The target is a DUF4351 domain-containing protein from Clostridia.

Target sequence: MVEYDGDKRYEAIKYKIENDIPLDNKDIMDLIFLPLMKNKWGEDEAARKVLELAEEIKDEEMQSIVIASVLGLADKYVRKEYIDRLKEVVRMTRIGAALIEEGRIEGRIEGRIRKAQESILDAIKAKFETIPDDLKDKIASINDEKKLDSLLVAVIKSDSLDEVYKKI

Starting minibinder sequence: EFTFKDILEIIKYFGKSLENIAKSLDKDEKEEFNKKLEKLEKEFKKSDDDDYDKPYDFFQDFLKLYAKFSRKRLRRLLLQ

All structures and effects on binding described here are computed predictions, not laboratory measurements.

## Mutant 1: L63->N and R75->M

With the binder edits L63->N and R75->M, both in helix 3, predicted binding is weaker than for the starting design, which remains the parent sequence. N63 keeps the leucine's contact with target I65 and forms a hydrogen bond to target S69, but loses target I32. M75 lies against the same target residues as the arginine, yet cannot form its salt bridges with E102 and E106. Either the polar amide in a hydrophobic patch or the lost charge could be responsible.

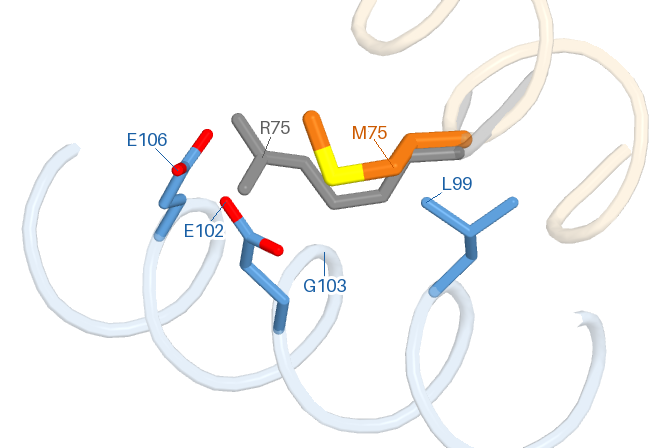
The binder edit R75->M, with the old side chain in gray, the new one in orange, and target L99, E102, G103 and E106 in blue. Each close-up shows one of several predicted models, with close polar atoms joined by dashes; the discussion ignores those that don't recur across predictions.

## Mutant 2: R75->K

The single edit R75->K comes out ahead in the prediction and enters the parent sequence. Lysine preserves the salt bridges with target E102 and E106, stays against L99 and G103, and adds close contact with E102. In binder helix 1, Y13, F14 and K16 now reach target L36, F33 and D75, respectively. The slimmer cation may fit this acidic site better, although the distant gains could also contribute.

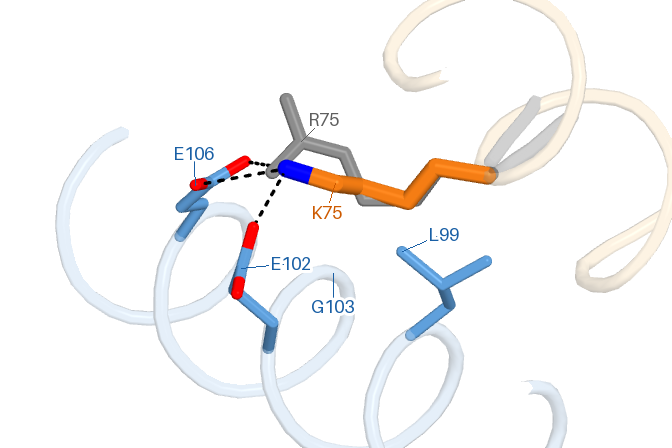
R75->K beside target L99, E102, G103 and E106.

## Mutant 3: Y56->M, Y66->P and R73->L

Combining Y56->M, Y66->P and R73->L in helix 3 has a strongly negative predicted effect. In the parent sequence, Y56 rests on target K26 and M29, Y66 covers target A68 and S69, and R73 pairs with target D75. The mutant cannot be placed reliably on the target, so its contacts are unknown. Proline is a plausible cause because it interrupts helical hydrogen bonding, but its effect is not isolated.

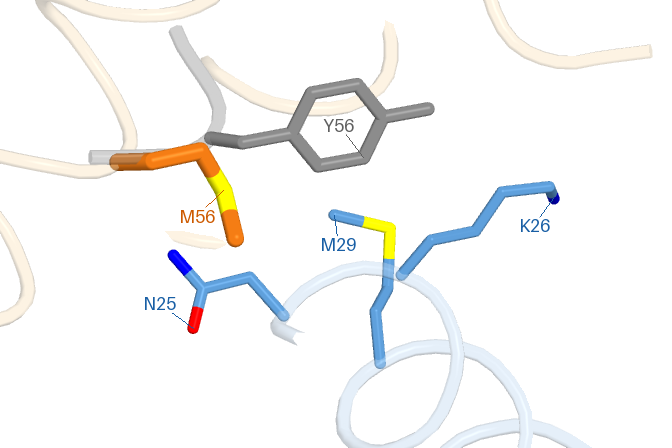
Y56->M, superimposed on the parent's pose, with target N25, K26 and M29.

## Mutant 4: L63->N and Y66->S

The mutant carrying L63->N and Y66->S falls far behind in the prediction. No dependable binding arrangement emerges. Both edits put small polar groups where larger side chains meet target I32, I65, A68 and S69, which probably strips too much nonpolar surface from the middle of binder helix 3.

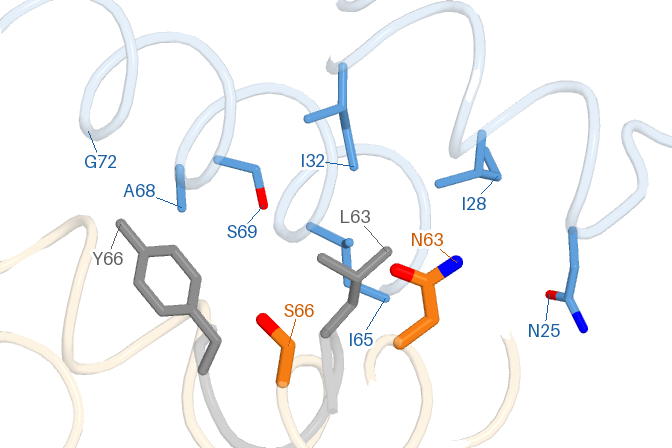
L63->N and Y66->S among target N25, I28, I32, I65, A68, S69 and G72.

## Mutant 5: F59->W

After F59->W in helix 3, the modelled interface deteriorates sharply. Tryptophan touches target M29 and F33 just as phenylalanine does. Elsewhere, binder K16 loses target D75, while binder F2 gains target M1 and binder Q60 hydrogen-bonds to target N25. These shifts do not explain so large a decline, though the bulkier ring may fit the site poorly.

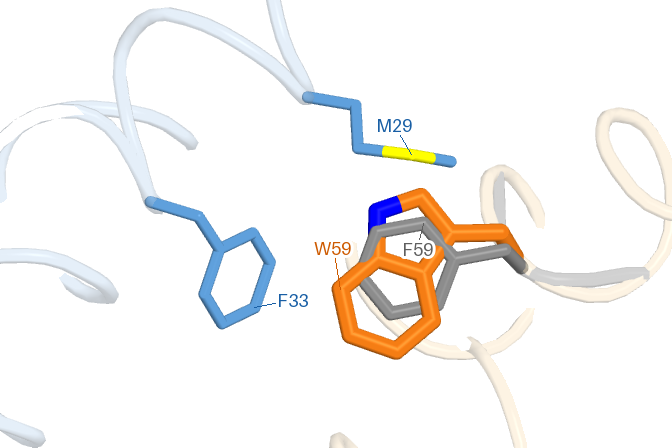
F59->W with target M29 and F33.

## Mutant 6: R71->L

The predicted effect of R71->L is negative. Leucine at this helix 3 position still meets target L99, but the salt bridge with target E102 disappears, as do the contacts of binder K16 and N20 with target D75. Arginine seems suited to the site because it offers an aliphatic stem to the target's leucine and a positive charge to its glutamate.

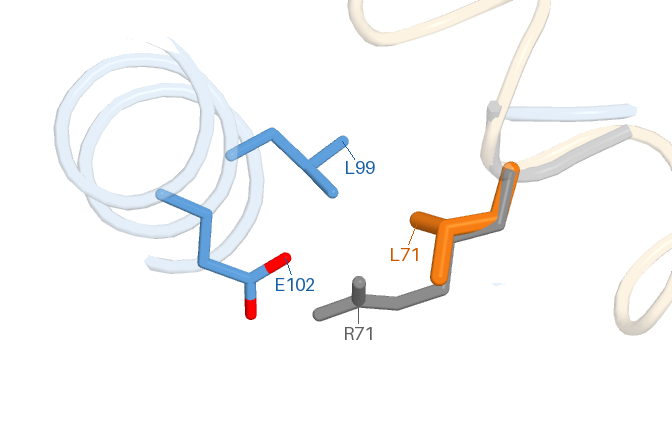
R71->L next to target L99 and E102.

## Mutant 7: S17->R, L63->F and Q80->N

Together, S17->R, L63->F and Q80->N weaken predicted binding. In helix 1, R17 trades the serine's contact with target G72 for a salt bridge with target D75. F63 retains target I32 and spreads toward M29, F33 and S69, but leaves I65. At the binder's C terminus, N80 only grazes target K87 and R91, and the backbone hydrogen bond to R91 is gone. The new interactions apparently fail to offset the losses, though no single edit can be blamed.

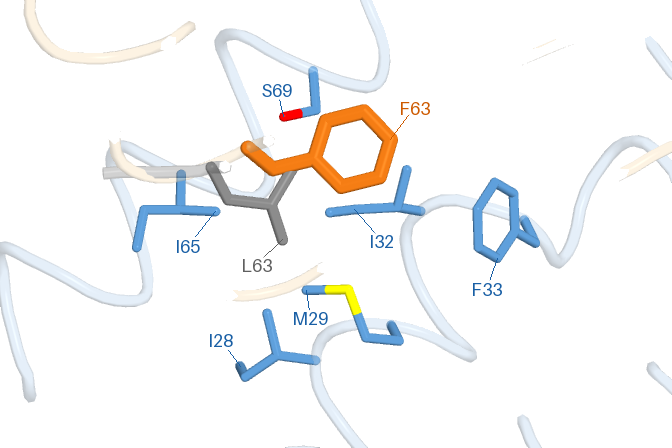
L63->F amid target I28, M29, I32, F33, I65 and S69.

## Mutant 8: F14->L

On its own, F14->L in helix 1 makes predicted binding much weaker. Leucine maintains contact with target F33 and L73 but no longer reaches S69. Nearby, binder S17 parts from target G72, and binder K16 and N20 from target D75. The aromatic ring may therefore help seat this whole stretch of helix.

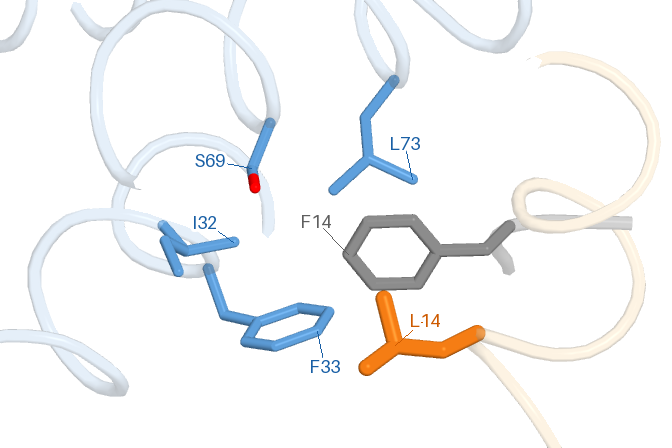
F14->L with target I32, F33, S69 and L73.

## Mutant 9: Y66->L and L78->M

Pairing Y66->L with L78->M puts the mutant far behind the parent sequence in the prediction. Its position on the target is uncertain. In the parent, Y66 lies over target A68 and S69, while L78, near the end of helix 3, nestles among target K87, V90, G96, L99 and I100. Both replacements are hydrophobic, which suggests that side-chain shape matters at one or both sites.

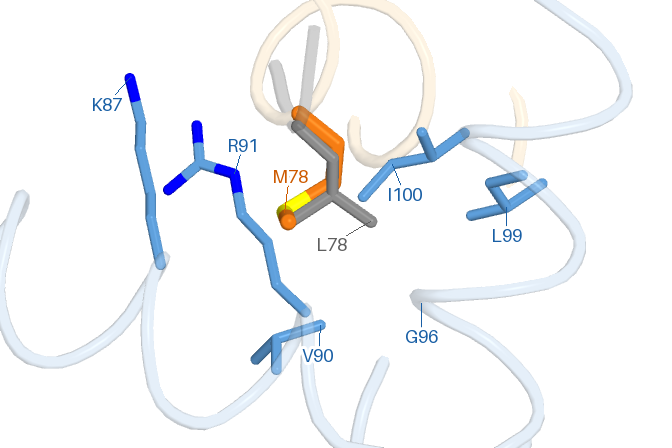
L78->M surrounded by target K87, V90, R91, G96, L99 and I100.

## Mutant 10: K16->Y, L63->V and K64->N

The edits K16->Y, L63->V and K64->N have a large negative effect in the prediction. Binder position 16 switches from target D75 to K76, the shorter V63 loses target I32 and scarcely reaches I65, and N64 gives up the lysine's contact with target E61. Valine's limited reach and lower helix propensity may both count, but the other edits prevent a firm assignment.

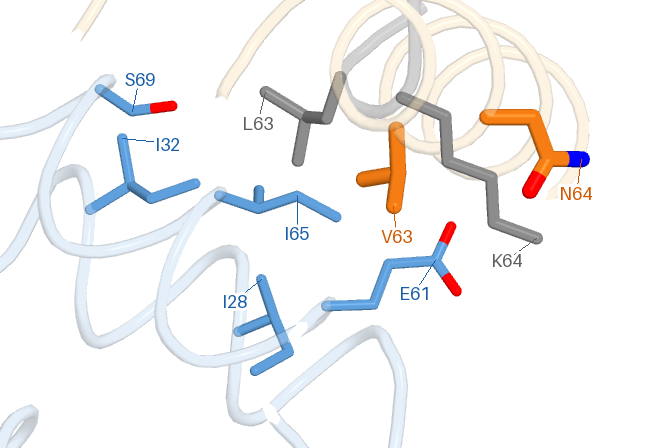
L63->V and K64->N near target I28, I32, E61, I65 and S69.

## Mutant 11: Y56->F, A67->N and R73->F

With Y56->F, A67->N and R73->F, the modelled interface improves, and all three edits join the parent sequence. F56 keeps target K26 and M29 and adds N25. N67 remains against target I65 while its amide allows a hydrogen bond to target S64, an option the alanine side chain lacks. F73 has no stable target partner, and the links from binder positions 16, 20 and 73 to target D75 vanish, along with the backbone hydrogen bond from binder L77 to target K87. The gains at positions 56 and 67 plausibly outweigh these losses.

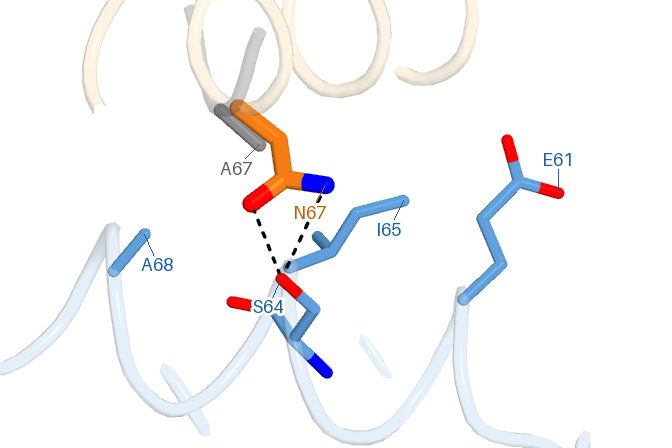
A67->N alongside target E61, S64, I65 and A68.

## Mutant 12: F14->L

Applied to the updated parent sequence, F14->L again comes out far behind in the prediction. Here both side chains touch target S69 and L73, so the direct contacts do not explain the result. Other contacts rearrange: binder Y13 loses target L36 and binder L63 loses target I32, while new hydrogen bonds form to target E61 and S64. As before, the ring may help position the surrounding interface.

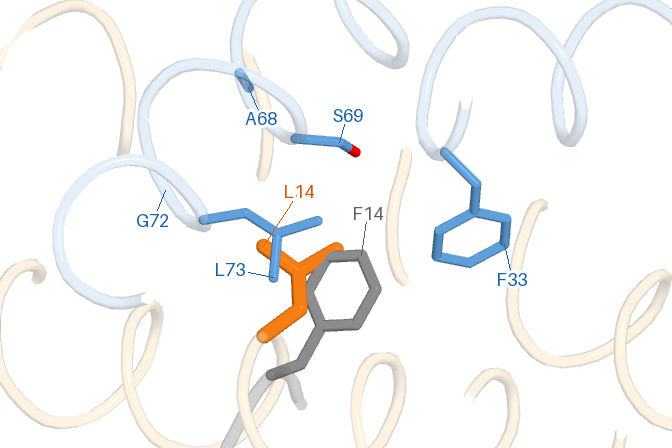
F14->L beside target F33, A68, S69, G72 and L73.

## Mutant 13: F2->Y and I10->M

Introducing F2->Y and I10->M gives stronger predicted binding, and this mutant becomes the parent sequence. In the N-terminal loop, Y2 retains target M29, adds M1 and Y4, and hydrogen-bonds to target R9 and D30, presumably through its new hydroxyl. In helix 1, the longer, flexible M10 keeps target F33 and extends to M1 and M29. Binder D6 also gains a hydrogen bond to target Y4. The pair appears to engage the target's N-terminal region more fully, though the share of each edit is unknown.

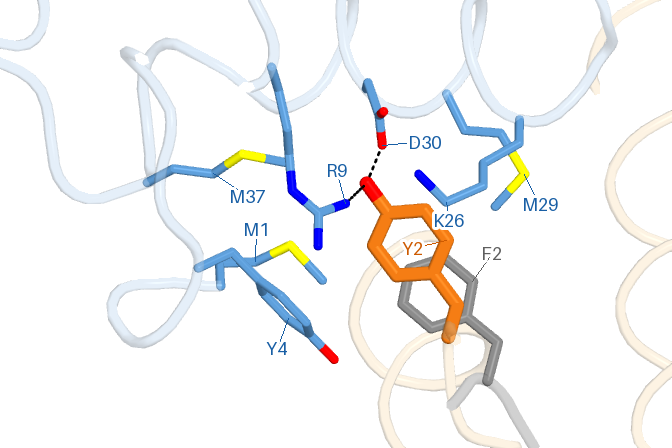
F2->Y with target M1, Y4, R9, K26, M29, D30 and M37.

## Mutant 14: Y2->R and D6->I

When Y2->R is combined with D6->I, predicted binding is far weaker. The mutant has no well-defined placement, so only the old contacts offer an explanation. Arginine removes the ring that meets target M1, Y4 and M29 and may repel target R9, while the isoleucine side chain cannot hydrogen-bond to target Y4.

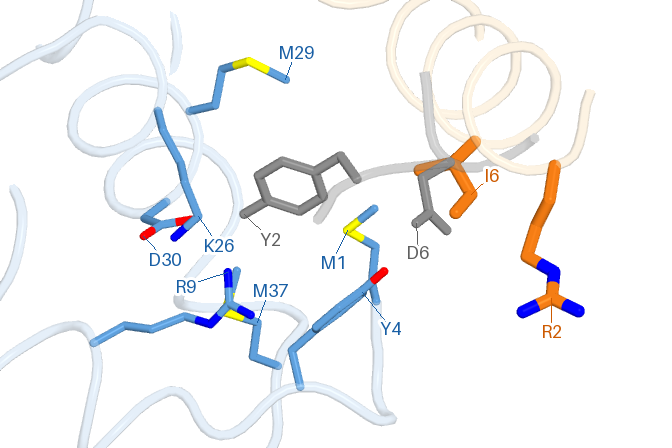
Y2->R and D6->I, overlaid on the parent's pose, with target M1, Y4, R9, K26, M29, D30 and M37.

## Mutant 15: F14->L, K16->I and Q60->N

Under F14->L, K16->I and Q60->N, the modelled interface deteriorates greatly. L14 holds target F33 but loses S69 and L73. I16 finds target K76 where the lysine has no lasting partner, and N60 hydrogen-bonds to target N25, which the glutamine simply touches. Binder F56 meanwhile separates from target N25, K26 and M29. Given its effect alone, F14->L is the likeliest cause, although the other edits may contribute.

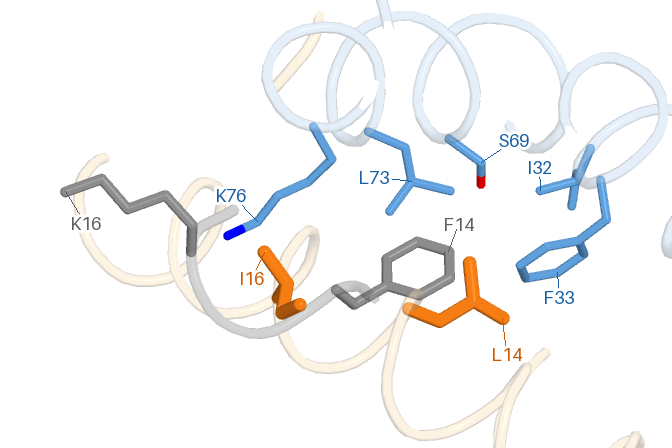
F14->L and K16->I with target I32, F33, S69, L73 and K76.

## The final design

The best design is mutant 13, which carries F2->Y, I10->M, Y56->F, A67->N, R73->F and R75->K. It comes out far ahead of the starting design in the prediction, and its interface is modelled with confidence.

Final sequence: EYTFKDILEMIKYFGKSLENIAKSLDKDEKEEFNKKLEKLEKEFKKSDDDDYDKPFDFFQDFLKLYNKFSRKFLKRLLLQ

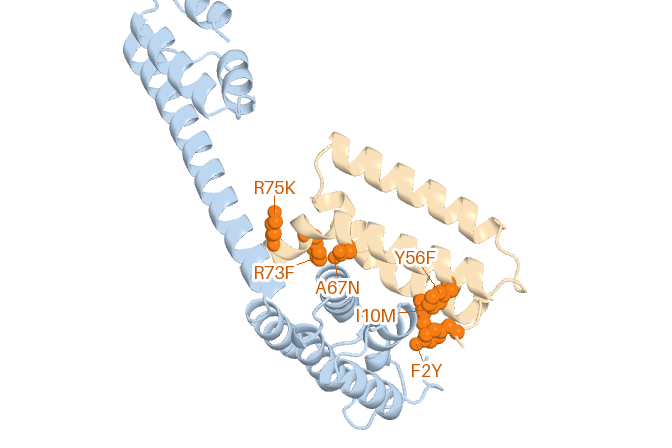
The final complex, with the target in pale blue, the binder in pale orange, and side chains that differ from the start as orange spheres.

## What the target wants from a binder

The predictions favor a closely fitted hydrophobic face over target M29, I32, F33, I65, A68 and L73, supplied by binder F14, F59, L63 and Y66. Leucine at 14 and tryptophan at 59 are each strongly disfavored. Every mutant altering L63 or Y66 also falls behind, as does the one altering L78, which sits by target V90 and I100, though these edits always come with others.

Around this core, the predictions favor positive charges facing target E102 and E106, with arginine rather than leucine at binder position 71 and lysine rather than arginine at 75. They also favor, as groups, binder Y2 with M10 at the target's N-terminal region, and binder F56 and F73 with an N67 that hydrogen-bonds to target S64. A salt bridge to target D75 appears dispensable. The changes to avoid are resizing the core side chains or making them polar, placing proline within helix 3, neutralizing the charges opposite the target's glutamates, and removing the hydrogen-bonding groups of binder Y2 and D6 together.